Student: The target is a bacterial CoA-binding domain-containing protein, or possibly one domain of it, and the binder is an antibody Fv.

Target sequence: MSSDENIRSILQETKTIAVVGISHKPQRASHQVAKFLMEKGYTVIPVNPKYKEVLGETCYATLEDIPVAVDMVDCFRRSETIVPIAESAIKIGAKSLWMQLGVINEEAAAMAEAAGLKVVMDRCPKMEYFILKIER

Starting heavy and light chains: VH: EVQLVESGGGLVQPGGSLRLSCAASGFRESYMGYHWVRQAPGKGLEWVASIFVMFGQIYYADSVKGRFTISADTSKNTAYLQMNSLRAEDTAVYYCARDNGSDFDDFIFEYWGQGTLVTVSS VL: DIQMTQSPSSLSASVGDRVTITCRASQSIDGDVAWYQQKPGKAPKLLIYSTDTLQSGVPSRFSGSRSGTDFTLTISSLQPEDFATYYCQQEGDTDEIHITFGQGTKVEIK

Modelled complex:
């Protein structure tokens, strides 16, 4: 399966996305990407201990606090901080771990893959959505 | 190695126009914006305009709104500043800058070009 | 609009001195401050972002802090390469994007 086929599969199969490190400031990439995903029909769950609400949705302090199943864990955090996030993604039974543009952590990727998660690194789901012509 | 190279500066009369270019090389695709920051001779720094190509966001300082237009051509990795209705107070070195792409600091200018001088005088 | 006022506008110091530069916001802000160093004829160089975070490759003698509307850049032991002009920079308030620099502080050799 090519990298593009893997990414297409993830974006087509995903329904619920936890966006870790989301900002409430409109100028931030985490905010804009989350807004895009909502507009495309994904259920987006904000995760950031700093906030109670983002984009009109309840914002949870941790992945473990989320009361529903999560398909994708989408990481807007510095590369060196991803291992604990990957551990939490595995614990809650997520299907994929997505590391945003500029976020690369090989240890987290290997850990998640060994636990059966699909992994994407250094990619923007908004860009891949258009490049791969995703239909929702 | 990342690099930003400005060009297009020069001498122009008041009311004239110039187009500045900022050629970027060595940058990975990212959430980084392109930014113009100017510095009048002997003065401090003044932010002018920003573009975030990924999301289509464009911002201008009040002092240039309606006169300057920022744009980018991603196929050429180049940003532009079209400056119209130039005034003497627009005389400055114009720096191209890029932020660090961090979710926390979009307007934190990590990368800078060497600047290009624009002189507006009669 | 938020104005950033630096003090002092200039200072003279010797190698080894502790130097403190203050940047005061004209009103209370939720946002952070960045600090830049600029030498004559050169582009600015980022030193500190997010008020107190040291940019990669910047010596640990540089530090930033905040008290209310006052943001401070400290050089713990001035080195010969630190003689330059320093600028603070503020991102606007949470509702609007206005990028404002302080007017600069020139650090000169005594």
């Amino acid at each position: 399966m090519s990298s593009d086929e893997n990414i297409r599969s993830i974006l087509q199969e995903t329904k619920t996305i936890a966006v870790v490190g989301i900002s409430h400031k409109p100028q931030r990439a985490s905010h804009q990407v989350a807004k895009f995903l909502m507009e495309k029909g994904y259920t987006v769950i904000p995760v950031n201990p700093k906030y109670k609400e983002v984009l009109g949705e309840t914002c949870y302090a941790t992945l473990e606090d989320i009361p529903v199943a999560v398909d994708m864990v989408d990481c807007f955090r510095r590369s060196e901080t991803i291992v604990p996030i990957a551990e939490s993604a595995i614990k809650i039974g997520a299907k994929s771990l997505w590391m945003q543009l500029g976020v690369i952590n090989e240890e987290a990727a290997a850990m998640a893959e060994a636990a059966g998660l699909k992994v994407v690194m250094d990619r923007c789901p908004k860009m891949e959505y258009f490049i791969l012509k995703i239909e929702r | 190695e990342v690099q930003l190279v400005e060009s297009g500066g020069g001498l122009v009369q008041p009311g004239g126009s110039l187009r500045l270019s900022c050629a970027a090389s060595g940058f990975r695709e990212s959430y980084m914006g392109y930014h113009w920051v100017r510095q009048a001779p002997g003065k401090g720094l003044e932010w002018v305009a920003s573009i975030f190509v990924m999301f289509g966001q464009i911002y201008y300082a009040d002092s240039v709104k309606g006169r300057f237009t920022i744009s980018a051509d991603t196929s050429k990795n180049t940003a532009y500043l079209q400056m119209n209705s130039l005034r003497a107070e627009d005389t400055a070195v114009y720096y191209c800058a890029r932020d660090n792409g961090s979710d926390f600091d979009d307007f934190i200018f990590e990368y800078w070009g060497q600047g290009t001088l624009v002189t507006v005088s009669s | 609009d938020i104005q950033m006022t630096q003090s002092p506008s200039s200072l003279s110091a010797s190698v080894g001195d502790r130097v403190t530069i203050t940047c005061r916001a004209s009103q209370s802000i939720d946002g952070d401050v960045a600090w830049y160093q600029q030498k004559p004829g050169k582009a600015p160089k980022l030193l500190i972002y997010s008020t107190d975070t040291l940019q990669s490759g910047v010596p640990s003698r540089f530090s930033g802090s905040r008290s209310g509307t006052d943001f401070t850049l400290t050089i713990s032991s001035l080195q010969p390469e630190d003689f330059a002009t320093y600028y603070c920079q503020q991102e606007g308030d949470t509702d609007e994007i206005h990028i404002t620099f302080g007017q600069g502080t020139k650090v000169e050799i005594k």

What does the site look like?

Tutor: Numbered sequentially along each chain, as the antibody is, it consists mostly of loops, including Gly21 to Arg28, Phe76 to Arg78 and Leu101 to Ile104, beside helical residues such as Ala29, Val33 and Met127. All structures and changes in binding here are computed, not measured.

Student: What does the first step, heavy Y31I + heavy Q57N + light E91D, do?

Tutor: These positions lie in CDR-H1, CDR-H2 and CDR-L3, with no contacts to assign because the starting design has no reliable pose. The variant is predicted to bind worse. It also lacks a pose, and no single mutation can be blamed. The start remains the incumbent, our best design so far.

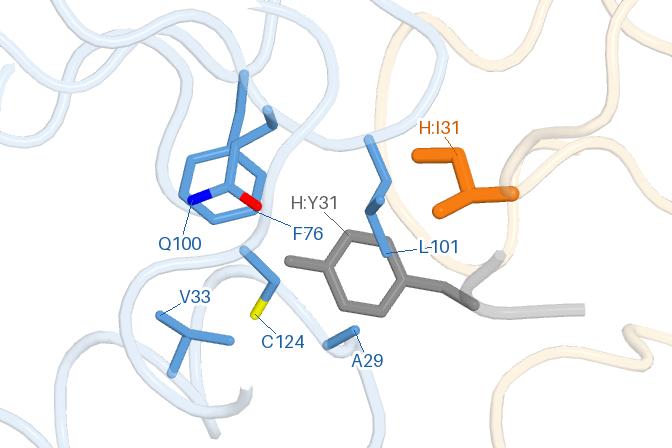
Heavy Y31I near target Phe76, Gln100 and Leu101, with the old side chain gray, the new one orange and target residues blue. In every panel, a dashed line is a polar contact in that particular model; some don't hold up in repeat predictions, and the text doesn't count them.

Student: And heavy D105G, in CDR-H3?

Tutor: Asp105 likewise has no dependable contacts. Predicted affinity rises, and this becomes the incumbent. A pose now emerges, with Gly105 just grazing target Arg28. So light a touch explains little; glycine's flexibility may let the loop settle.

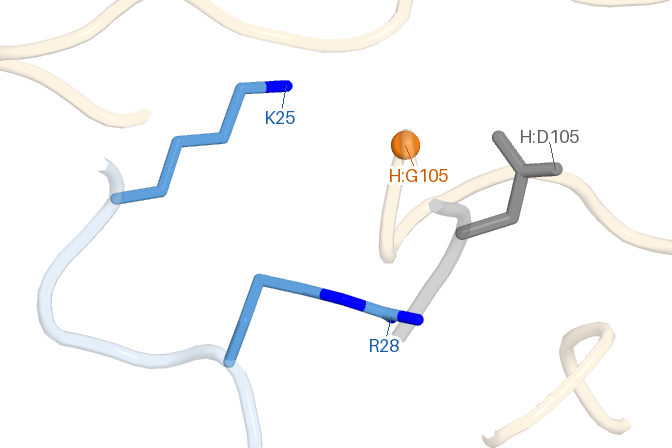
Heavy D105G with target Lys25 and Arg28.

Student: What about heavy Y31R?

Tutor: In that pose, Tyr31 rests against target Ala29, Phe76, Gln100, Leu101 and Cys124, and hydrogen-bonds to Gln100. The mutant is expected to be a far weaker binder. No reliable pose survives, probably because a flexible, charged side chain cannot replace a ring in this largely nonpolar pocket.

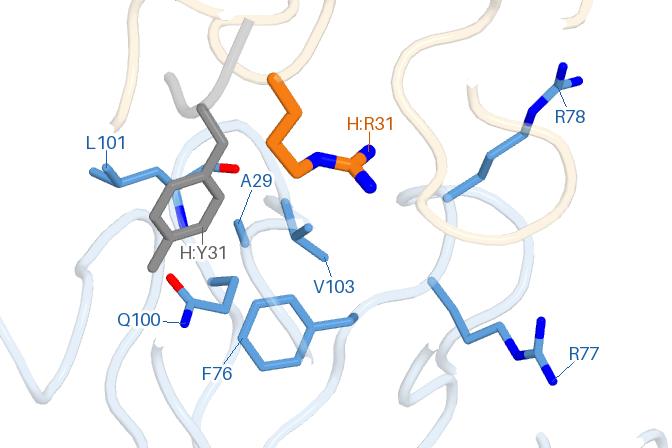
Heavy Y31R with target Ala29, Phe76, Gln100 and Leu101.

Student: How does heavy Q57K fare?

Tutor: Gln57 lies against target Gln27. With lysine, the design is predicted to bind much more weakly, and its placement becomes uncertain. Target Lys25 and Arg28 are on the same loop, so added positive charge may be unwelcome.

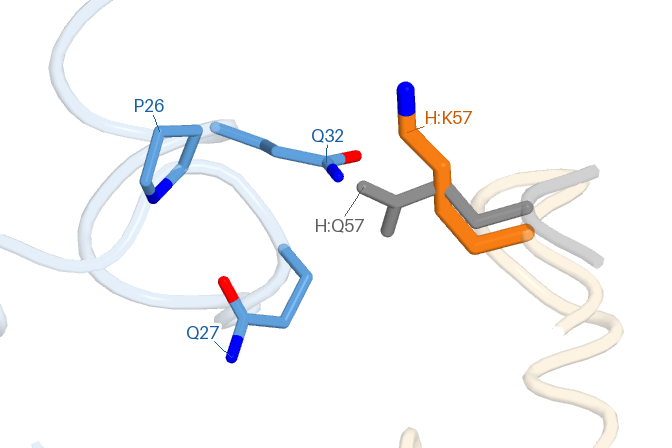
Heavy Q57K with target Pro26, Gln27 and Gln32.

Student: Suppose the step is heavy Y31A.

Tutor: That removes the ring lying among target Ala29, Phe76, Leu101 and Cys124, along with the bond to Gln100. Predicted affinity falls sharply. The pose is lost, presumably because a methyl group leaves the pocket mostly empty.

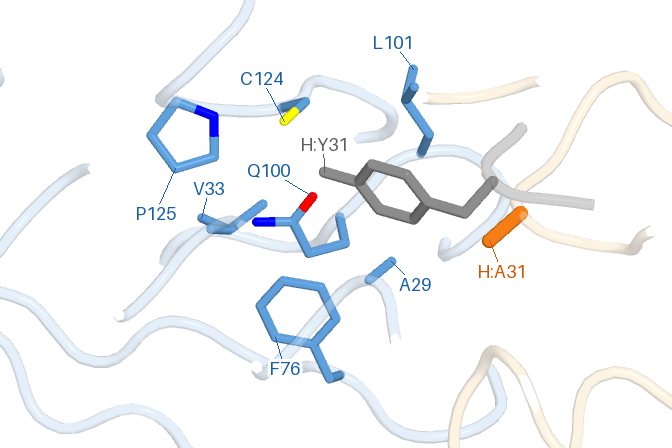
Heavy Y31A with target Phe76, Gln100, Leu101 and Cys124.

Student: What happens with heavy D106Y?

Tutor: Asp106, in CDR-H3, sits against target Arg28 and shares a backbone hydrogen bond with it. The variant is far inferior by the score. It has no trustworthy pose; trading a small acid for a bulky ring likely costs both fit and attraction to this basic loop.

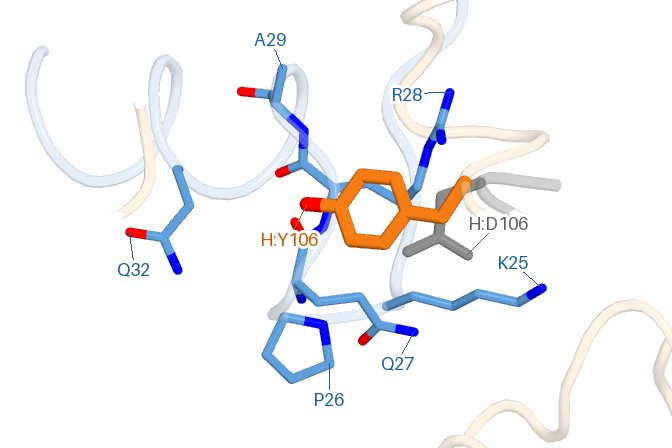
Heavy D106Y, laid onto the earlier design's pose, with target Lys25, Gln27 and Arg28.

Student: And heavy Y59W + heavy G101N + light I97R?

Tutor: Heavy Tyr59 in CDR-H2 and light Ile97 in CDR-L3 both contact target Gln27, while heavy Gly101 in CDR-H3 brushes target Arg28. Predicted affinity is about the same, so the incumbent stays. None of the new residues holds a steady contact, and the pose shifts. Heavy Arg28 trades its salt bridge with target Asp122 for one with Glu106, and heavy Tyr31 leaves Ala29 and Phe76. Heavy Glu29 now meets target Gly102, and heavy Ser30 makes a backbone hydrogen bond to Asp122. Gains and losses may simply cancel.

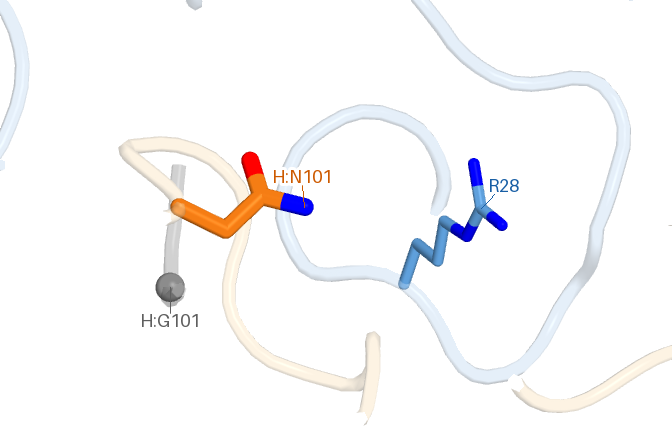
Heavy G101N with target Arg28.

Student: What does heavy S30F do?

Tutor: Ser30, in CDR-H1, makes only glancing contact with target Leu101. The mutant is predicted to bind far worse. No convincing pose remains. A ring might seem to suit leucine, but it may crowd the interface or disturb the loop carrying heavy Tyr31.

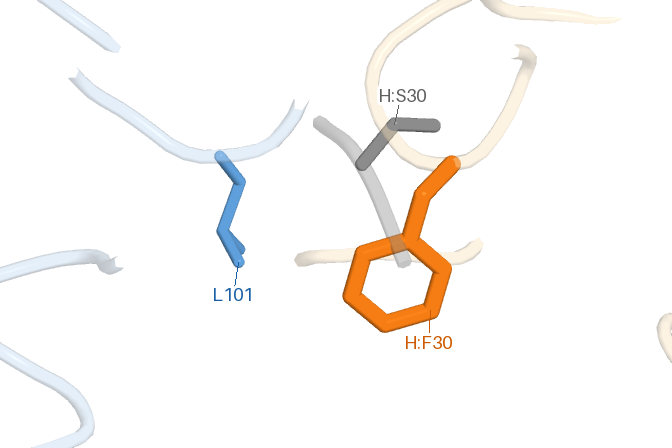
Heavy S30F with target Leu101.

Student: How about heavy Y31S?

Tutor: Again the residue replaced is the tyrosine that fills the pocket and bonds to target Gln100. Predicted affinity falls steeply, and the pose goes with it. Serine keeps a hydroxyl but probably lacks the reach and nonpolar surface to stand in.

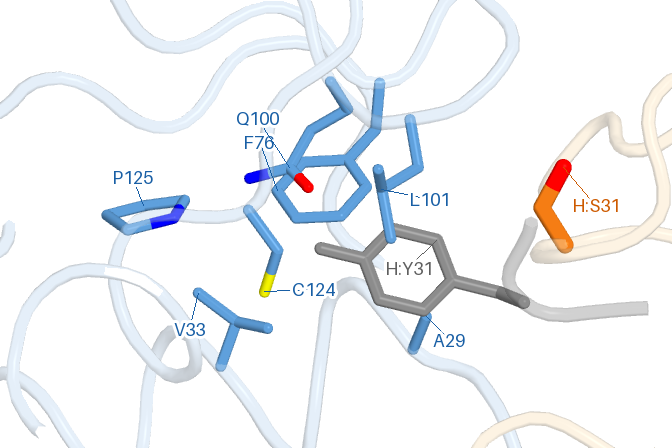
Heavy Y31S with target Ala29, Phe76, Gln100 and Leu101.

Student: And heavy F107T?

Tutor: Phe107, in CDR-H3, only skims target Gln27. This design is predicted to bind more tightly and becomes the incumbent. Thr107 hydrogen-bonds to target Arg28; elsewhere, heavy Phe52 settles against Gln27 and light Glu91 forms a salt bridge with Lys25. A polar group seems to suit this charged surface better than an underused ring.

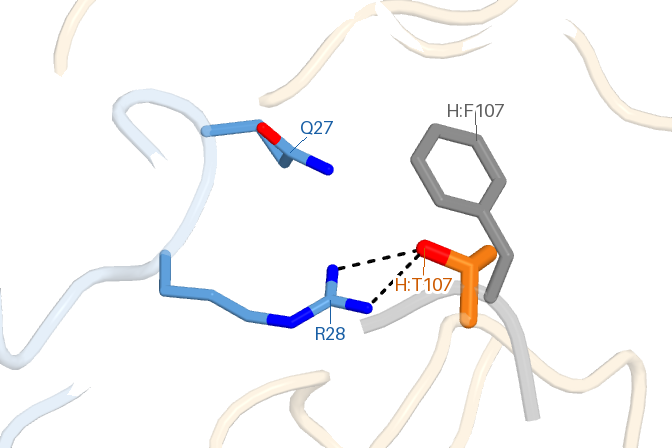
Heavy F107T with target Gln27 and Arg28.

Student: What comes of light Y49V?

Tutor: This framework tyrosine leans on target Arg78 and hydrogen-bonds to it. The variant is about level by the score and is not kept. Valine makes no steady contact, which suggests that the tyrosine's interaction contributes little.

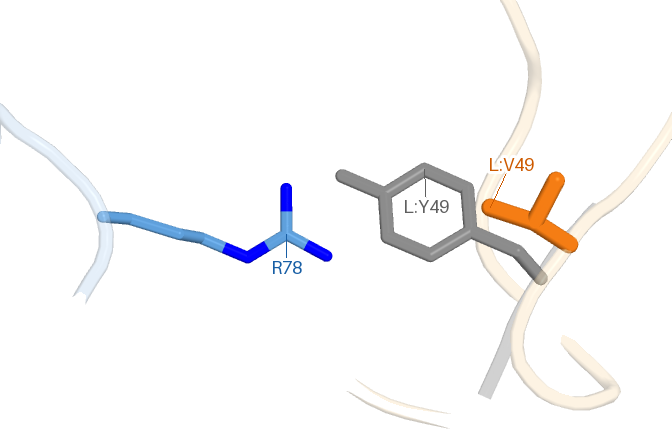
Light Y49V with target Arg78.

Student: And heavy T107E?

Tutor: Thr107 has its hydrogen bond to target Arg28. Predicted affinity is essentially unchanged, so threonine stays. Glutamate makes a salt bridge with the same arginine. Either polar partner appears adequate, perhaps because the cost of stripping water from a charge offsets its attraction.

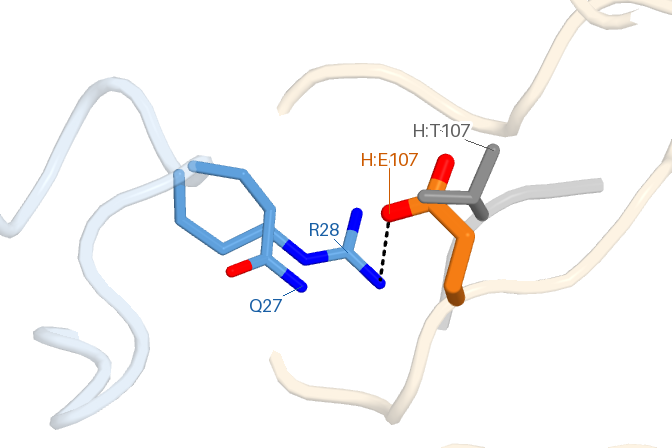
Heavy T107E with target Gln27 and Arg28.

Student: What about heavy Q57L?

Tutor: Gln57 still rests on target Gln27. The mutant is expected to be a much stronger binder and takes over as incumbent. Leu57 touches target Pro26, Gln27 and Gln32 only lightly, hardly enough to explain that. Elsewhere, heavy Met54 gains packing on target Leu101, and backbone hydrogen bonds link heavy Gly101 to target Arg28 and heavy Ser102 to target Leu101, though heavy Phe55 loses Lys126. An uncharged, nonpolar residue here may help the loops seat.

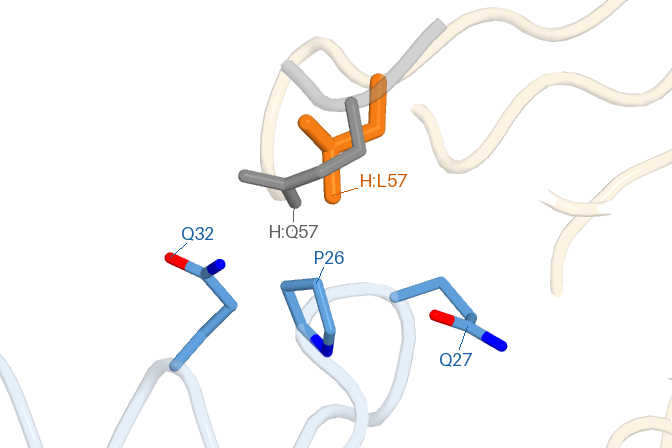
Heavy Q57L with target Pro26, Gln27 and Gln32.

Student: What does heavy Y31R do on this background?

Tutor: Tyr31 now contacts target Val33 as well as its earlier partners. The variant is predicted to bind far more weakly. There is a pose, but a shifted one, with Arg31 touching only Leu101. Heavy Phe104 reaches target Phe76, light Glu91 pairs with target Arg28, and light Asp93 gains a backbone hydrogen bond to His24. However, heavy Phe55 leaves Val33, and salt bridges break between heavy Arg28 and target Asp122 and between heavy Asp99 and target Arg28. Tyrosine seems to anchor the whole arrangement.

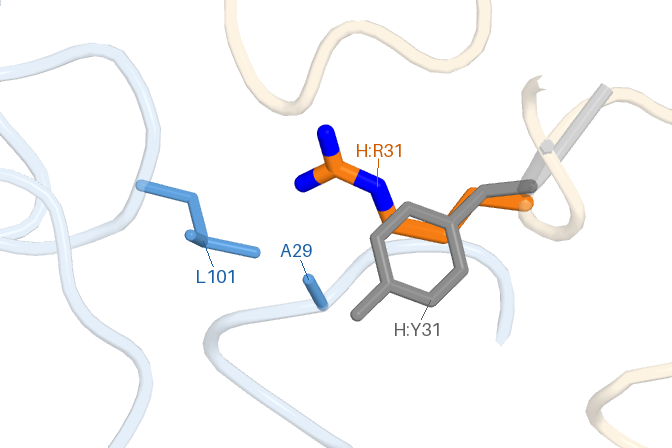
Heavy Y31R, with the old binder laid onto the new pose, beside target Ala29 and Leu101.

Student: And heavy M54F + heavy G105E + light I97T?

Tutor: Heavy Met54, in CDR-H2, contacts target Leu101 and Met127. Heavy Gly105 has a backbone hydrogen bond to target Arg28, and light Ile97 lies against Gln27. The combination is predicted to bind better and becomes the incumbent.

Phe54 keeps methionine's partners and adds Cys124. Glu105 forms salt bridges with target Lys50 and Arg77, a hydrogen bond to Asn48 and a backbone one to Ser23. Thr97 adds a hydrogen bond to Gln27. Heavy Phe104 also gains target Ser30, Phe76 and Val103, while heavy Tyr31 loses its packing on Phe76 and Gln100, and heavy Asn100 its bond to target Arg28. Glutamate may reach basic partners that the original, shorter aspartate could not, but no mutation can be credited alone.

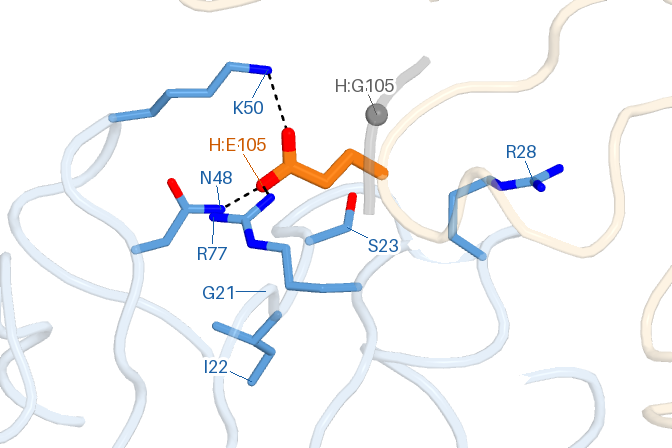
Heavy G105E with target Ser23, Asn48, Lys50 and Arg77.

Student: Which design is best overall?

Tutor: That one, carrying heavy M54F + Q57L + D105E + F107T and light I97T. It is predicted to bind far better than the start, with a confidently modelled interface.

Final sequences: VH: EVQLVESGGGLVQPGGSLRLSCAASGFRESYMGYHWVRQAPGKGLEWVASIFVFFGLIYYADSVKGRFTISADTSKNTAYLQMNSLRAEDTAVYYCARDNGSDFEDTIFEYWGQGTLVTVSS VL: DIQMTQSPSSLSASVGDRVTITCRASQSIDGDVAWYQQKPGKAPKLLIYSTDTLQSGVPSRFSGSRSGTDFTLTISSLQPEDFATYYCQQEGDTDETHITFGQGTKVEIK

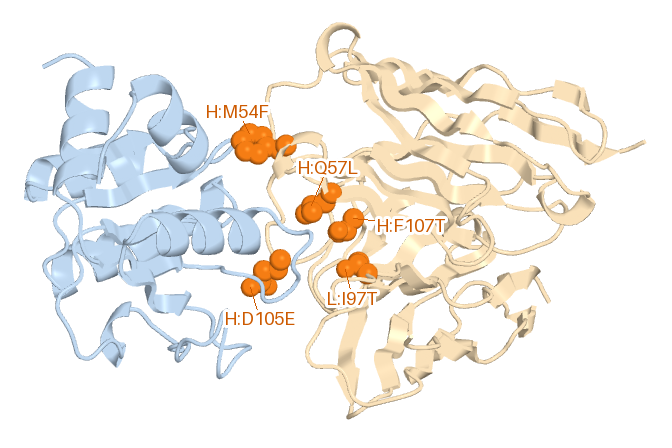
The whole final complex, with the target pale blue, the binder pale orange and side chains that differ from the start as orange spheres.

Student: So what does this target want from a binder?

Tutor: The predictions favor aromatic side chains on its nonpolar patch. Heavy Tyr31, against target Ala29, Leu101 and Cys124 and bonded to Gln100, is the best supported. Heavy Phe54, Phe55 and Phe104 extend that packing, and leucine is preferred at heavy 57.

For the basic loops they favor acidic and polar partners: heavy Asp99 and Thr107 for target Arg28, heavy Asp103 for Arg78, heavy Glu105 for Lys50 and Arg77, and heavy Asp106 and light Glu91 for Lys25. Heavy Arg28 pairs with target Asp122, and light Thr97 bonds to Gln27. Many of these roles rest on modelled contacts alone.

They argue against small or charged replacements at heavy 31, lysine at heavy 57, and bulky rings at heavy 30, 106 or 107. An extra salt bridge does not by itself guarantee tighter predicted binding.